Target, a SET domain-containing protein from Pontiella: MPNMHKLEVRDSRIHGKGVYAIEPIDKGAKIGTYHGHRTEEDDTYVLWVTDEDGVEYGVNGYTNLKFLNHSCEPNAEFDGEELHALRAIDPGDEITFHYGNLFVEWLESEK

Starting design, a 69-residue minibinder: QKKYFKLNLPDDERVERFLNSPKVREALEIIREAGYEVRFKFSGGMSEPELFMQQRKILRKAGKILKSR

This is the structural model for those sequences.
């Protein structure tokens, strides 16, 4: 199978570990899929997905994508379980997405 | 038959503020009333996103219990 975009997990300037591009990724490209176990129970690495009928389910991730960090100006976005580049990503860039407004509110309240 | 609800918490001063938060206290009470034994694991170096995810876990569990009543 051809490699999807090559990624690596490194220590992050943002938090703990982070996911980094090791090759160029074009704007709009599919970076990868958030593989995991479907769940109705929350946990640290659960990605919550809303399907087209508005029904929510969780994916408890076990691959490198579980280390994705938050940014208020991210370079990637989930469409369901698929991660896509919002703009061109250079090798060595950390890949980030937006964790949601509740997390932003949490950060503001902890100041 | 015991039911367990596990939480990962930091091993620093944030634990007291987190557990004393009215939202967290109320949600944990709901969880215990539903028959869960709440279990804590303490970890060093826990980040703010990781702690937030623990609050999210608590609030989502309590909400699910309330909806099932």
């Amino acid at each position: 199978m051809p490699n999807m975009h090559k990624l690596e997990v490194r220590d992050s300037r943002i938090h703990g570990k982070g996911v980094y591009a090791i090759e160029p990724i074009d704007k709009g490209a599919k970076i990868g899929t958030y593989h995991g176990h479907r769940t109705e129970e929350d946990d640290t690495y659960v990605l919550w997905v809303t399907d087209e009928d508005g029904v929510e389910y969780g994916v408890n991730g076990y691959t490198n994508l579980k280390f994705l960090n938050h940014s208020c100006e991210p370079n990637a976005e989930f469409d369901g379980e698929e991660l896509h580049a919002l703009r061109a990503i250079d090798p060595g860039d950390e890949i980030t997405f937006h964790y949601g407004n509740l997390f932003v509110e949490w950060l503001e309240s902890e100041k | 038959q015991k039911k367990y609800f596990k939480l990962n918490l930091p091993d620093d001063e944030r634990v007291e503020r987190f557990l004393n938060s009215p939202k967290v206290r109320e949600a944990l009470e709901i969880i215990r009333e539903a028959g869960y034994e709440v279990r804590f694991k303490f970890s060093g170096g826990m980040s703010e996103p990781e702690l937030f995810m623990q609050q999210r876990k608590i609030l989502r569990k309590a909400g699910k219990i309330l909806k099932s009543r």

The site has an acidic loop running from E40 to T44, strand residues V46, W48 and E56, and a helical face bearing L102, F103, W106 and E110, with H15 and Y99 in nearby loops. The binder meets it mainly through its third helix, with R17 and F18 joining from the first. All structures and binding effects here are computed, and none has been tested experimentally.

## Trial 1

K64->L is predicted to destabilize the complex severely. On the binder's third helix, K64 forms a salt bridge with target E41 and hydrogen-bonds to the backbone of E40. Leucine can do neither, and the variant has no reliable docked position, suggesting that this polar attachment matters.

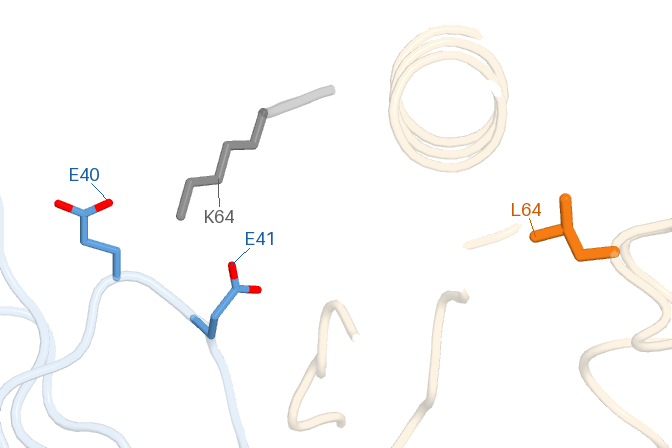
K64->L overlaid on the earlier pose by target E40 and E41, with the old side chain gray, the new one orange and target residues blue. Each close-up shows one of several predicted models, with close polar atoms joined by dashes; the discussion ignores those that don't recur across predictions.

## Trial 2

P49->V leaves predicted binding about the same. Early in the third helix, valine rests against target H15 and F103 just as proline does, so either small nonpolar residue seems to fit. The starting design remains the current lead.

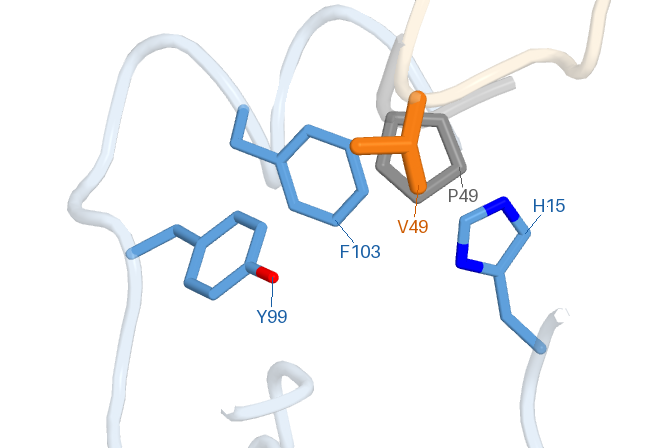
P49->V with target H15, Y99 and F103.

## Trial 3

With M53->F, the modelled interface deteriorates. The ring keeps methionine's partners, target T44 and Y99, but binder F18 loses touch with target W106. The stiffer side chain may shift how the binder sits, and the swap is dropped.

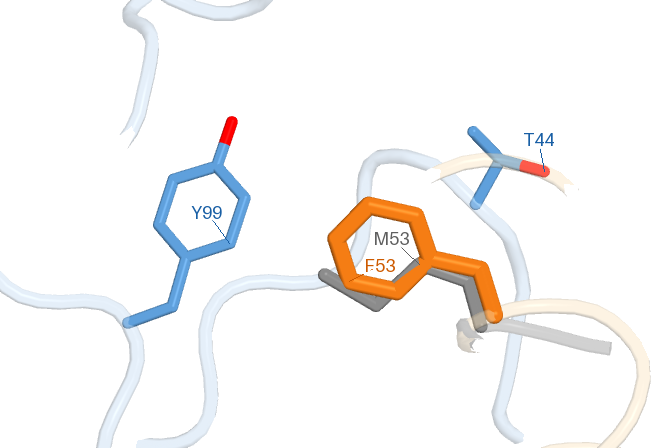
M53->F with target T44 and Y99.

## Trial 4

F18->D + E48->S + F52->W + R56->L brings a large predicted loss, and no dependable pose emerges. In the current lead, binder F18, E48 and F52 all meet target W106, while R56 pairs with target D42 and hydrogen-bonds to the backbone of D43 and V46. Both regions are disturbed at once, so no single swap can be blamed.

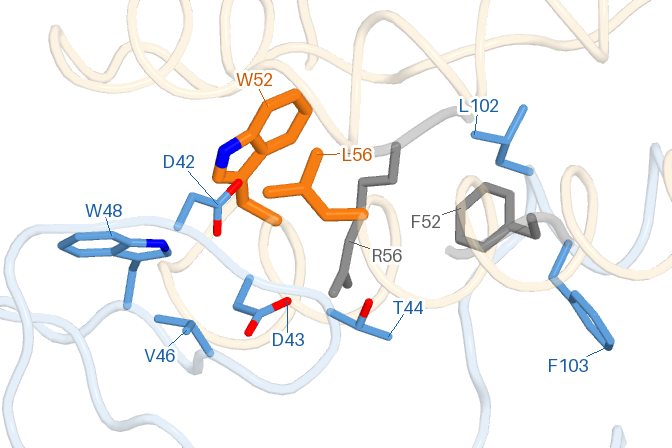
R56->L and F52->W amid target D42, D43, V46, L102 and F103.

## Trial 5

E48->Y + M53->N makes no appreciable difference by the score. Binder Y48 trades a hydrogen bond to target W106 for packing against W106, L107 and E110, and removes a negative charge near E110. N53 gives up packing against target T44 and Y99 but hydrogen-bonds to the T44 backbone. Binder P49 and E50 gain contacts while F18 and Q55 leave target W106. These changes may cancel, and neither swap is kept.

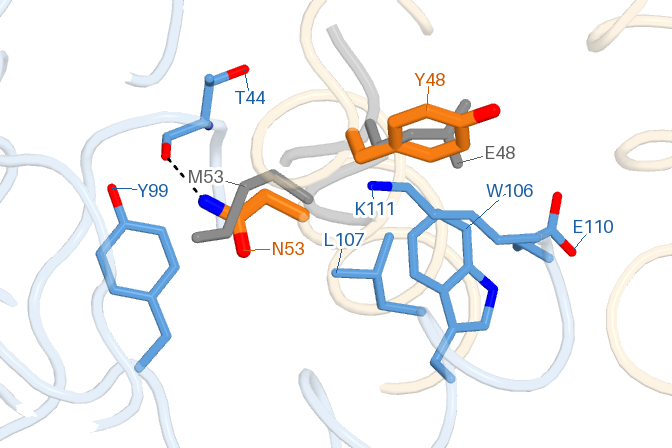
E48->Y and M53->N with target T44, Y99, W106, L107 and E110.

## Trial 6

Predicted binding is far weaker with L51->G + Q55->F. Both original residues lie against target W106, and the variant cannot be placed with confidence. Glycine removes a nonpolar side chain and tends to loosen helices, a plausible cause that this pair does not isolate.

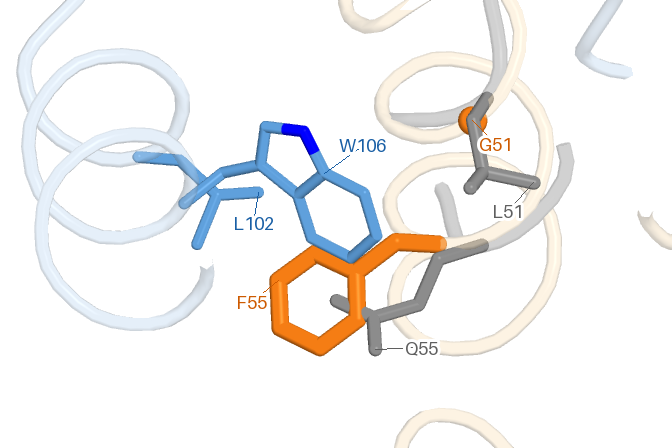
Q55->F and L51->G beside target L102 and W106.

## Trial 7

M53->I is markedly inferior by the score. Methionine's fit against target T44 and Y99 gives way to an uncertain pose. Isoleucine is also hydrophobic, but it branches next to the backbone, so shape may be the problem.

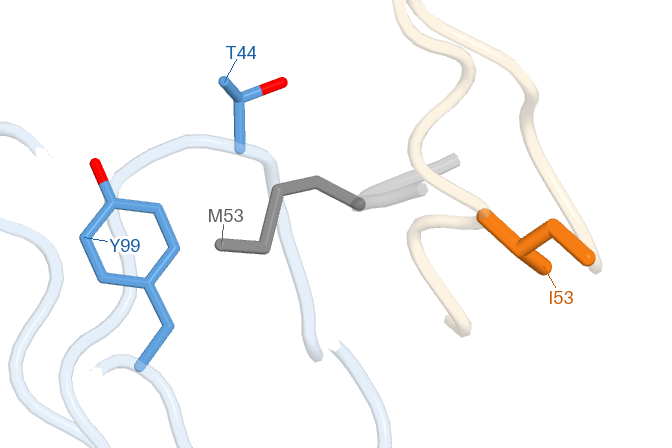
M53->I overlaid on the earlier pose near target T44 and Y99.

## Trial 8

The modelled interface deteriorates sharply with M53->N + Q54->I + Q55->F + R56->H, and no trustworthy arrangement is found. Isoleucine cannot make binder Q54's hydrogen bond to target T44, and histidine lacks arginine's reach and steady charge for target D42. Since N53 was tolerated alongside Y48, suspicion leans toward the other swaps.

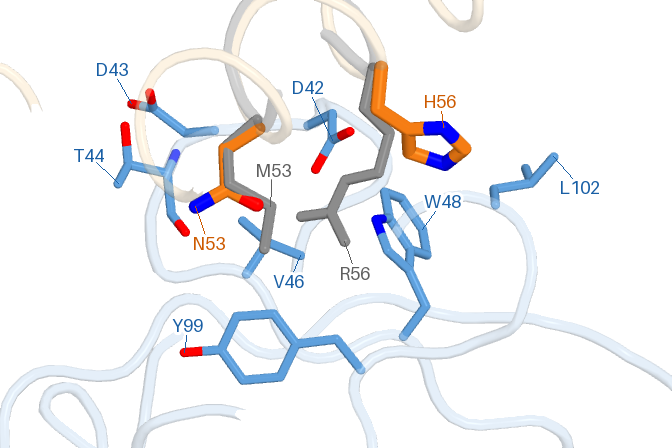
R56->H and M53->N overlaid on the earlier pose around target D42, D43, T44, V46 and Y99.

## Trial 9

S21->K is predicted to stabilize the complex. Serine, in the loop after the binder's first helix, has no lasting target contact. Lysine reaches target E110 and forms a salt bridge, joining binder R17 at that acid. Binder K57 also gains a backbone hydrogen bond to target D42. The added charge pairing probably explains the gain, and this becomes the current lead.

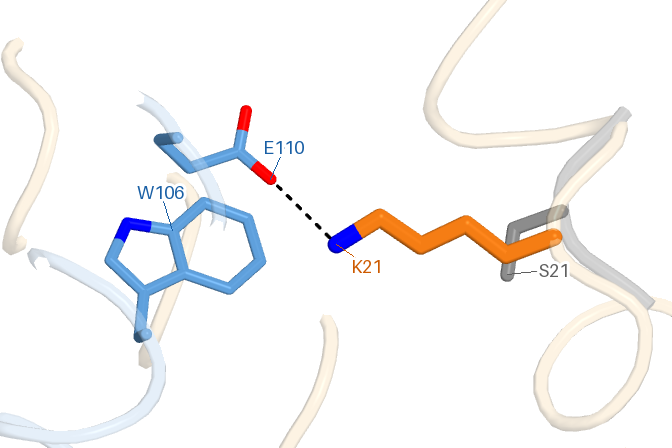
S21->K with target W106 and E110.

## Trial 10

E50->D + M53->F yields a predicted gain, and both swaps are carried forward. Neither acid at binder position 50 holds a steady target contact. F53 keeps methionine's partners, target T44 and Y99, while binder Q54 loses its hydrogen bond to T44. These contacts do not explain the improvement. F53 alone was unfavorable in the starting design, so its effect may depend on D50 or K21.

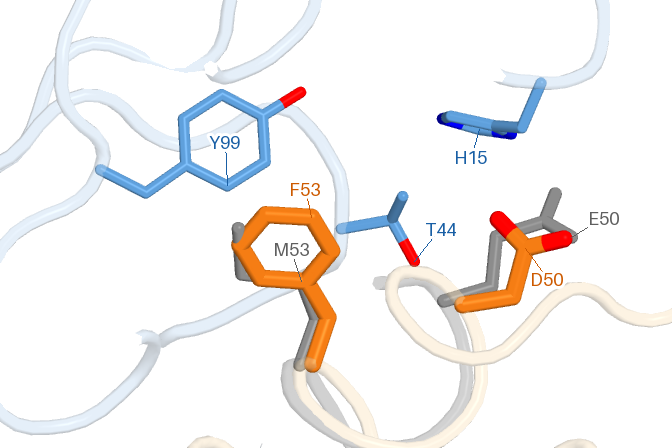
M53->F and E50->D with target H15, T44 and Y99.

## Trial 11

The modelled interface improves with K6->H + E48->L + P49->V + Q55->Y, giving a new current lead. Binder L48 lies against target W106 and E110, holds a backbone hydrogen bond to W106, and removes the like charge near E110. Y55 covers target L102 as well as W106. Binder R56 and L59 also reach L102, although K57 loses its salt bridge to target D43.

Binder V49 keeps proline's contacts, and position 6, in the first strand, has no steady ones. Broader nonpolar coverage and less repulsion are the likely benefits, but the credit cannot be divided.

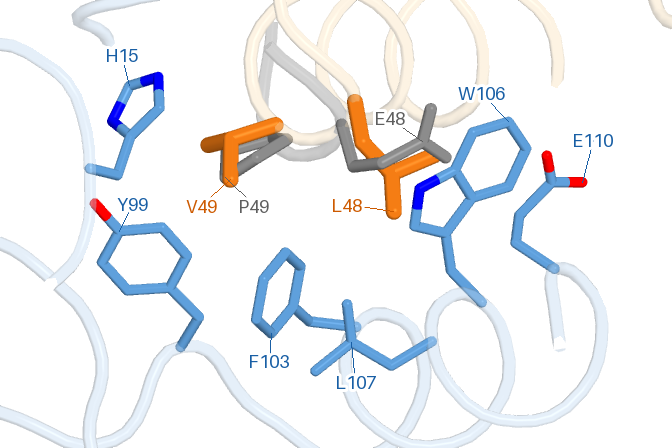
E48->L and P49->V with target H15, F103, W106 and E110.

## Trial 12

K61->H is essentially neutral for predicted binding and is not adopted. The salt bridge to target E41 dwindles to a glancing contact. That pairing appears dispensable, perhaps because binder K64 also serves E41.

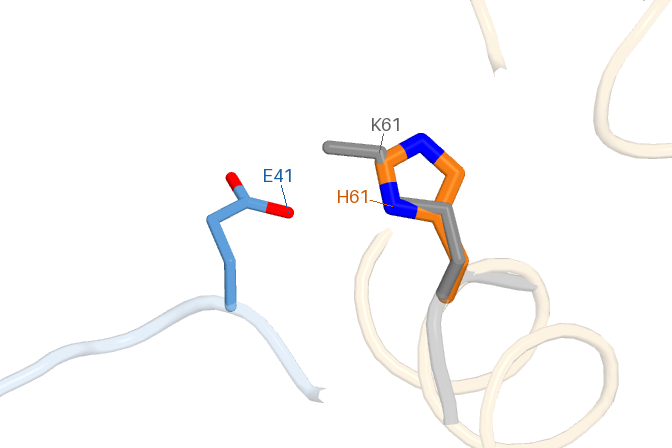
K61->H beside target E41.

## Trial 13

The score hardly moves with K23->I. Lysine, on the binder's second helix, only grazes target E105, and isoleucine makes no persistent contact. There seems little to lose at this edge, and K23 stays.

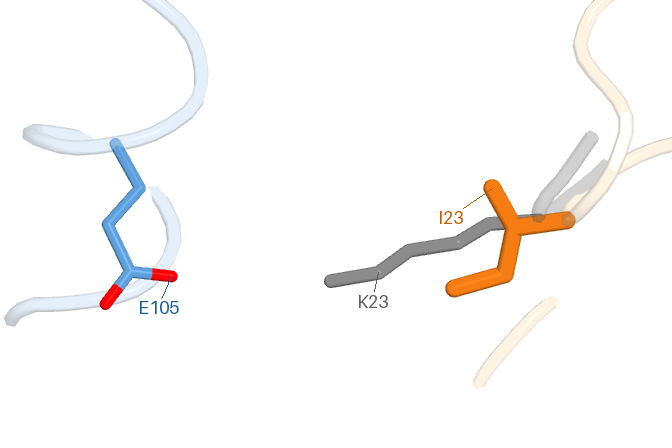
K23->I near target E105.

## Trial 14

K57->Q produces neither a predicted gain nor a loss. Glutamine preserves the backbone hydrogen bond and packing with target D42, and also touches D43. A positive charge seems unnecessary here, though the current lead keeps its lysine.

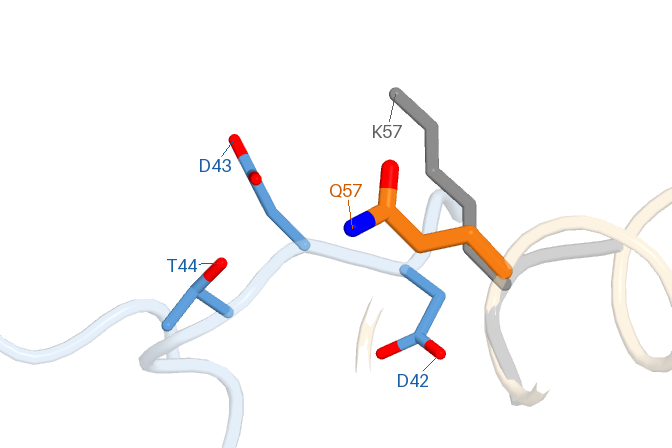
K57->Q with target D42, D43 and T44.

## Trial 15

K23->R + F53->L + Y55->E + R56->N is predicted to destabilize the complex greatly, leaving its geometry unresolved. Binder E55 puts a charge where tyrosine covered target L102 and W106. N56 is short and neutral where arginine paired with target D42. Either could be costly, and the other swaps may contribute.

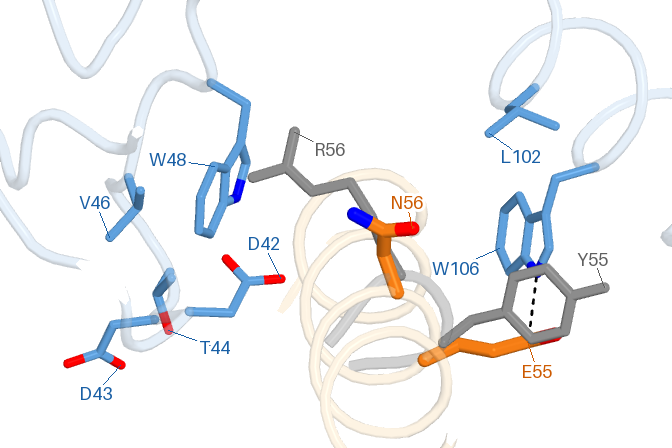
R56->N and Y55->E amid target D42, D43, V46, L102 and W106.

## Trial 16

F53->Y + R56->K gives much weaker predicted binding, despite conservative chemistry. Binder Y53 retains target T44 but loses Y99. K56 keeps the salt bridge to target D42 and contact with L102, yet loses the hydrogen bonds to the backbone of D43 and V46.

Binder K64 also trades its salt bridges with target E40 and E41 for a hydrogen bond to the E40 backbone, and new polar contacts from K21 and K23 do not compensate. Arginine's branched hydrogen-bonding head may matter beyond its charge, although Y53 could share the blame.

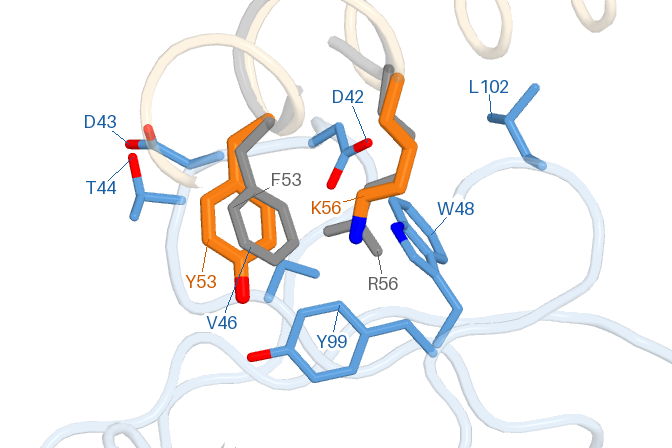
R56->K and F53->Y with target D42, D43, T44, V46 and Y99.

## Trial 17

A steep predicted loss follows K21->R + F52->V + F53->V + R60->M, with no convincing docked structure. The valines shrink the rings that meet target L102, F103 and W106 (binder F52) and T44 and Y99 (binder F53). Methionine cannot reproduce binder R60's salt bridge to target E56. R21 keeps the charge that paired with target E110, but its own effect is hidden.

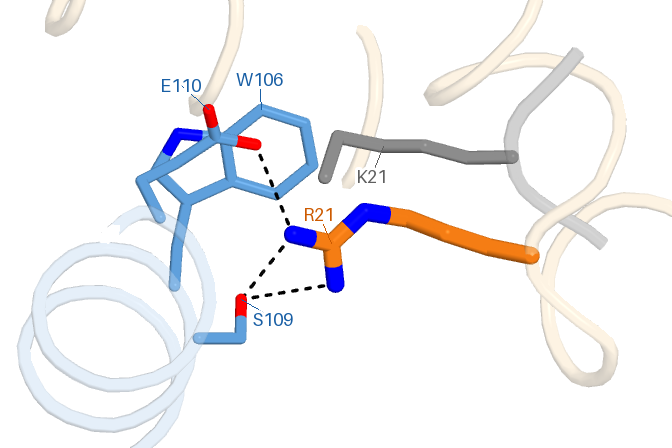
K21->R with target W106, S109 and E110.

## Trial 18

S47->L + L51->Q + Y55->F + K61->V is inferior by the score and is set aside. In the loop before the third helix, L47 touches target H15 but loses serine's hydrogen bond to it. Binder Q51 still meets target W106, now with a polar group, and F55 keeps tyrosine's partners. Binder K21 gains a hydrogen bond to target S109, but positions 61 and 64 both lose their salt bridges to E41. Losing both may cost more than losing K61's alone.

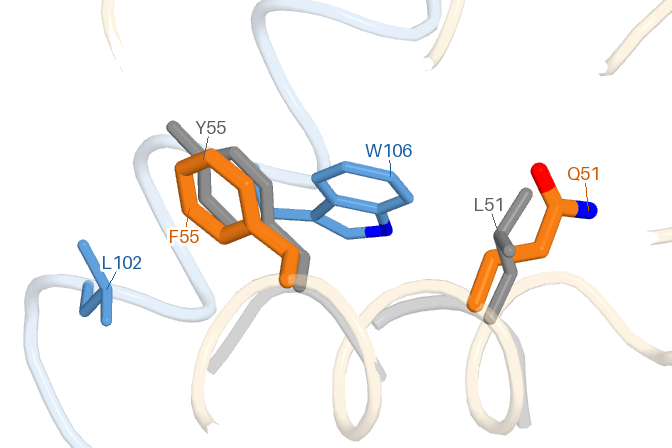
Y55->F and L51->Q beside target L102 and W106.

## What the predictions favor

The best design comes from trial 11 and carries K6->H + S21->K + E48->L + P49->V + E50->D + M53->F + Q55->Y. Its modelled interface is confident, and its predicted binding is far stronger than at the start.

Final sequence: QKKYFHLNLPDDERVERFLNKPKVREALEIIREAGYEVRFKFSGGMSLVDLFFQYRKILRKAGKILKSR

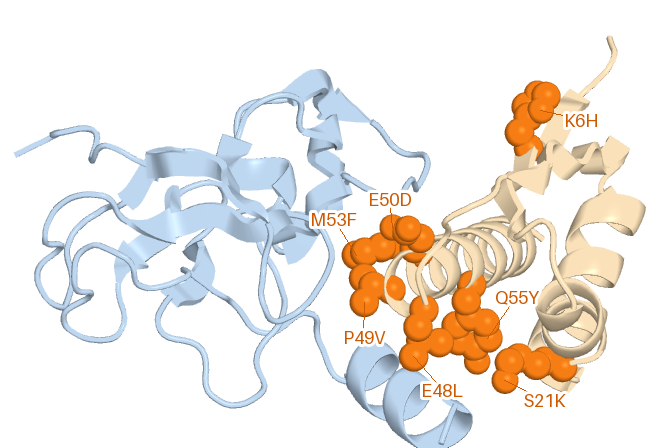
The final complex, with the target pale blue, the binder pale orange and side chains that differ from the start as orange spheres.

The predictions favor nonpolar and aromatic coverage of target L102, F103 and W106, supplied by binder F18, L48, V49, L51, F52, Y55 and L59. They also favor positive charges facing the target's acids: binder R17 and K21 at E110, R56 at D42, R60 at E56, and K64 at E40 and E41. Single swaps support K21 and K64 directly. Every replacement of R56 fared badly, though always alongside other swaps.

Binder position 53, against target T44 and Y99, takes methionine or phenylalanine depending on its surroundings, while positions 23, 49, 57 and 61 each tolerate the substitute tried singly. The models argue against leucine at binder position 64 and isoleucine at 53 and, less directly, against replacing R56 or putting small or acidic residues against the target's hydrophobic helical face.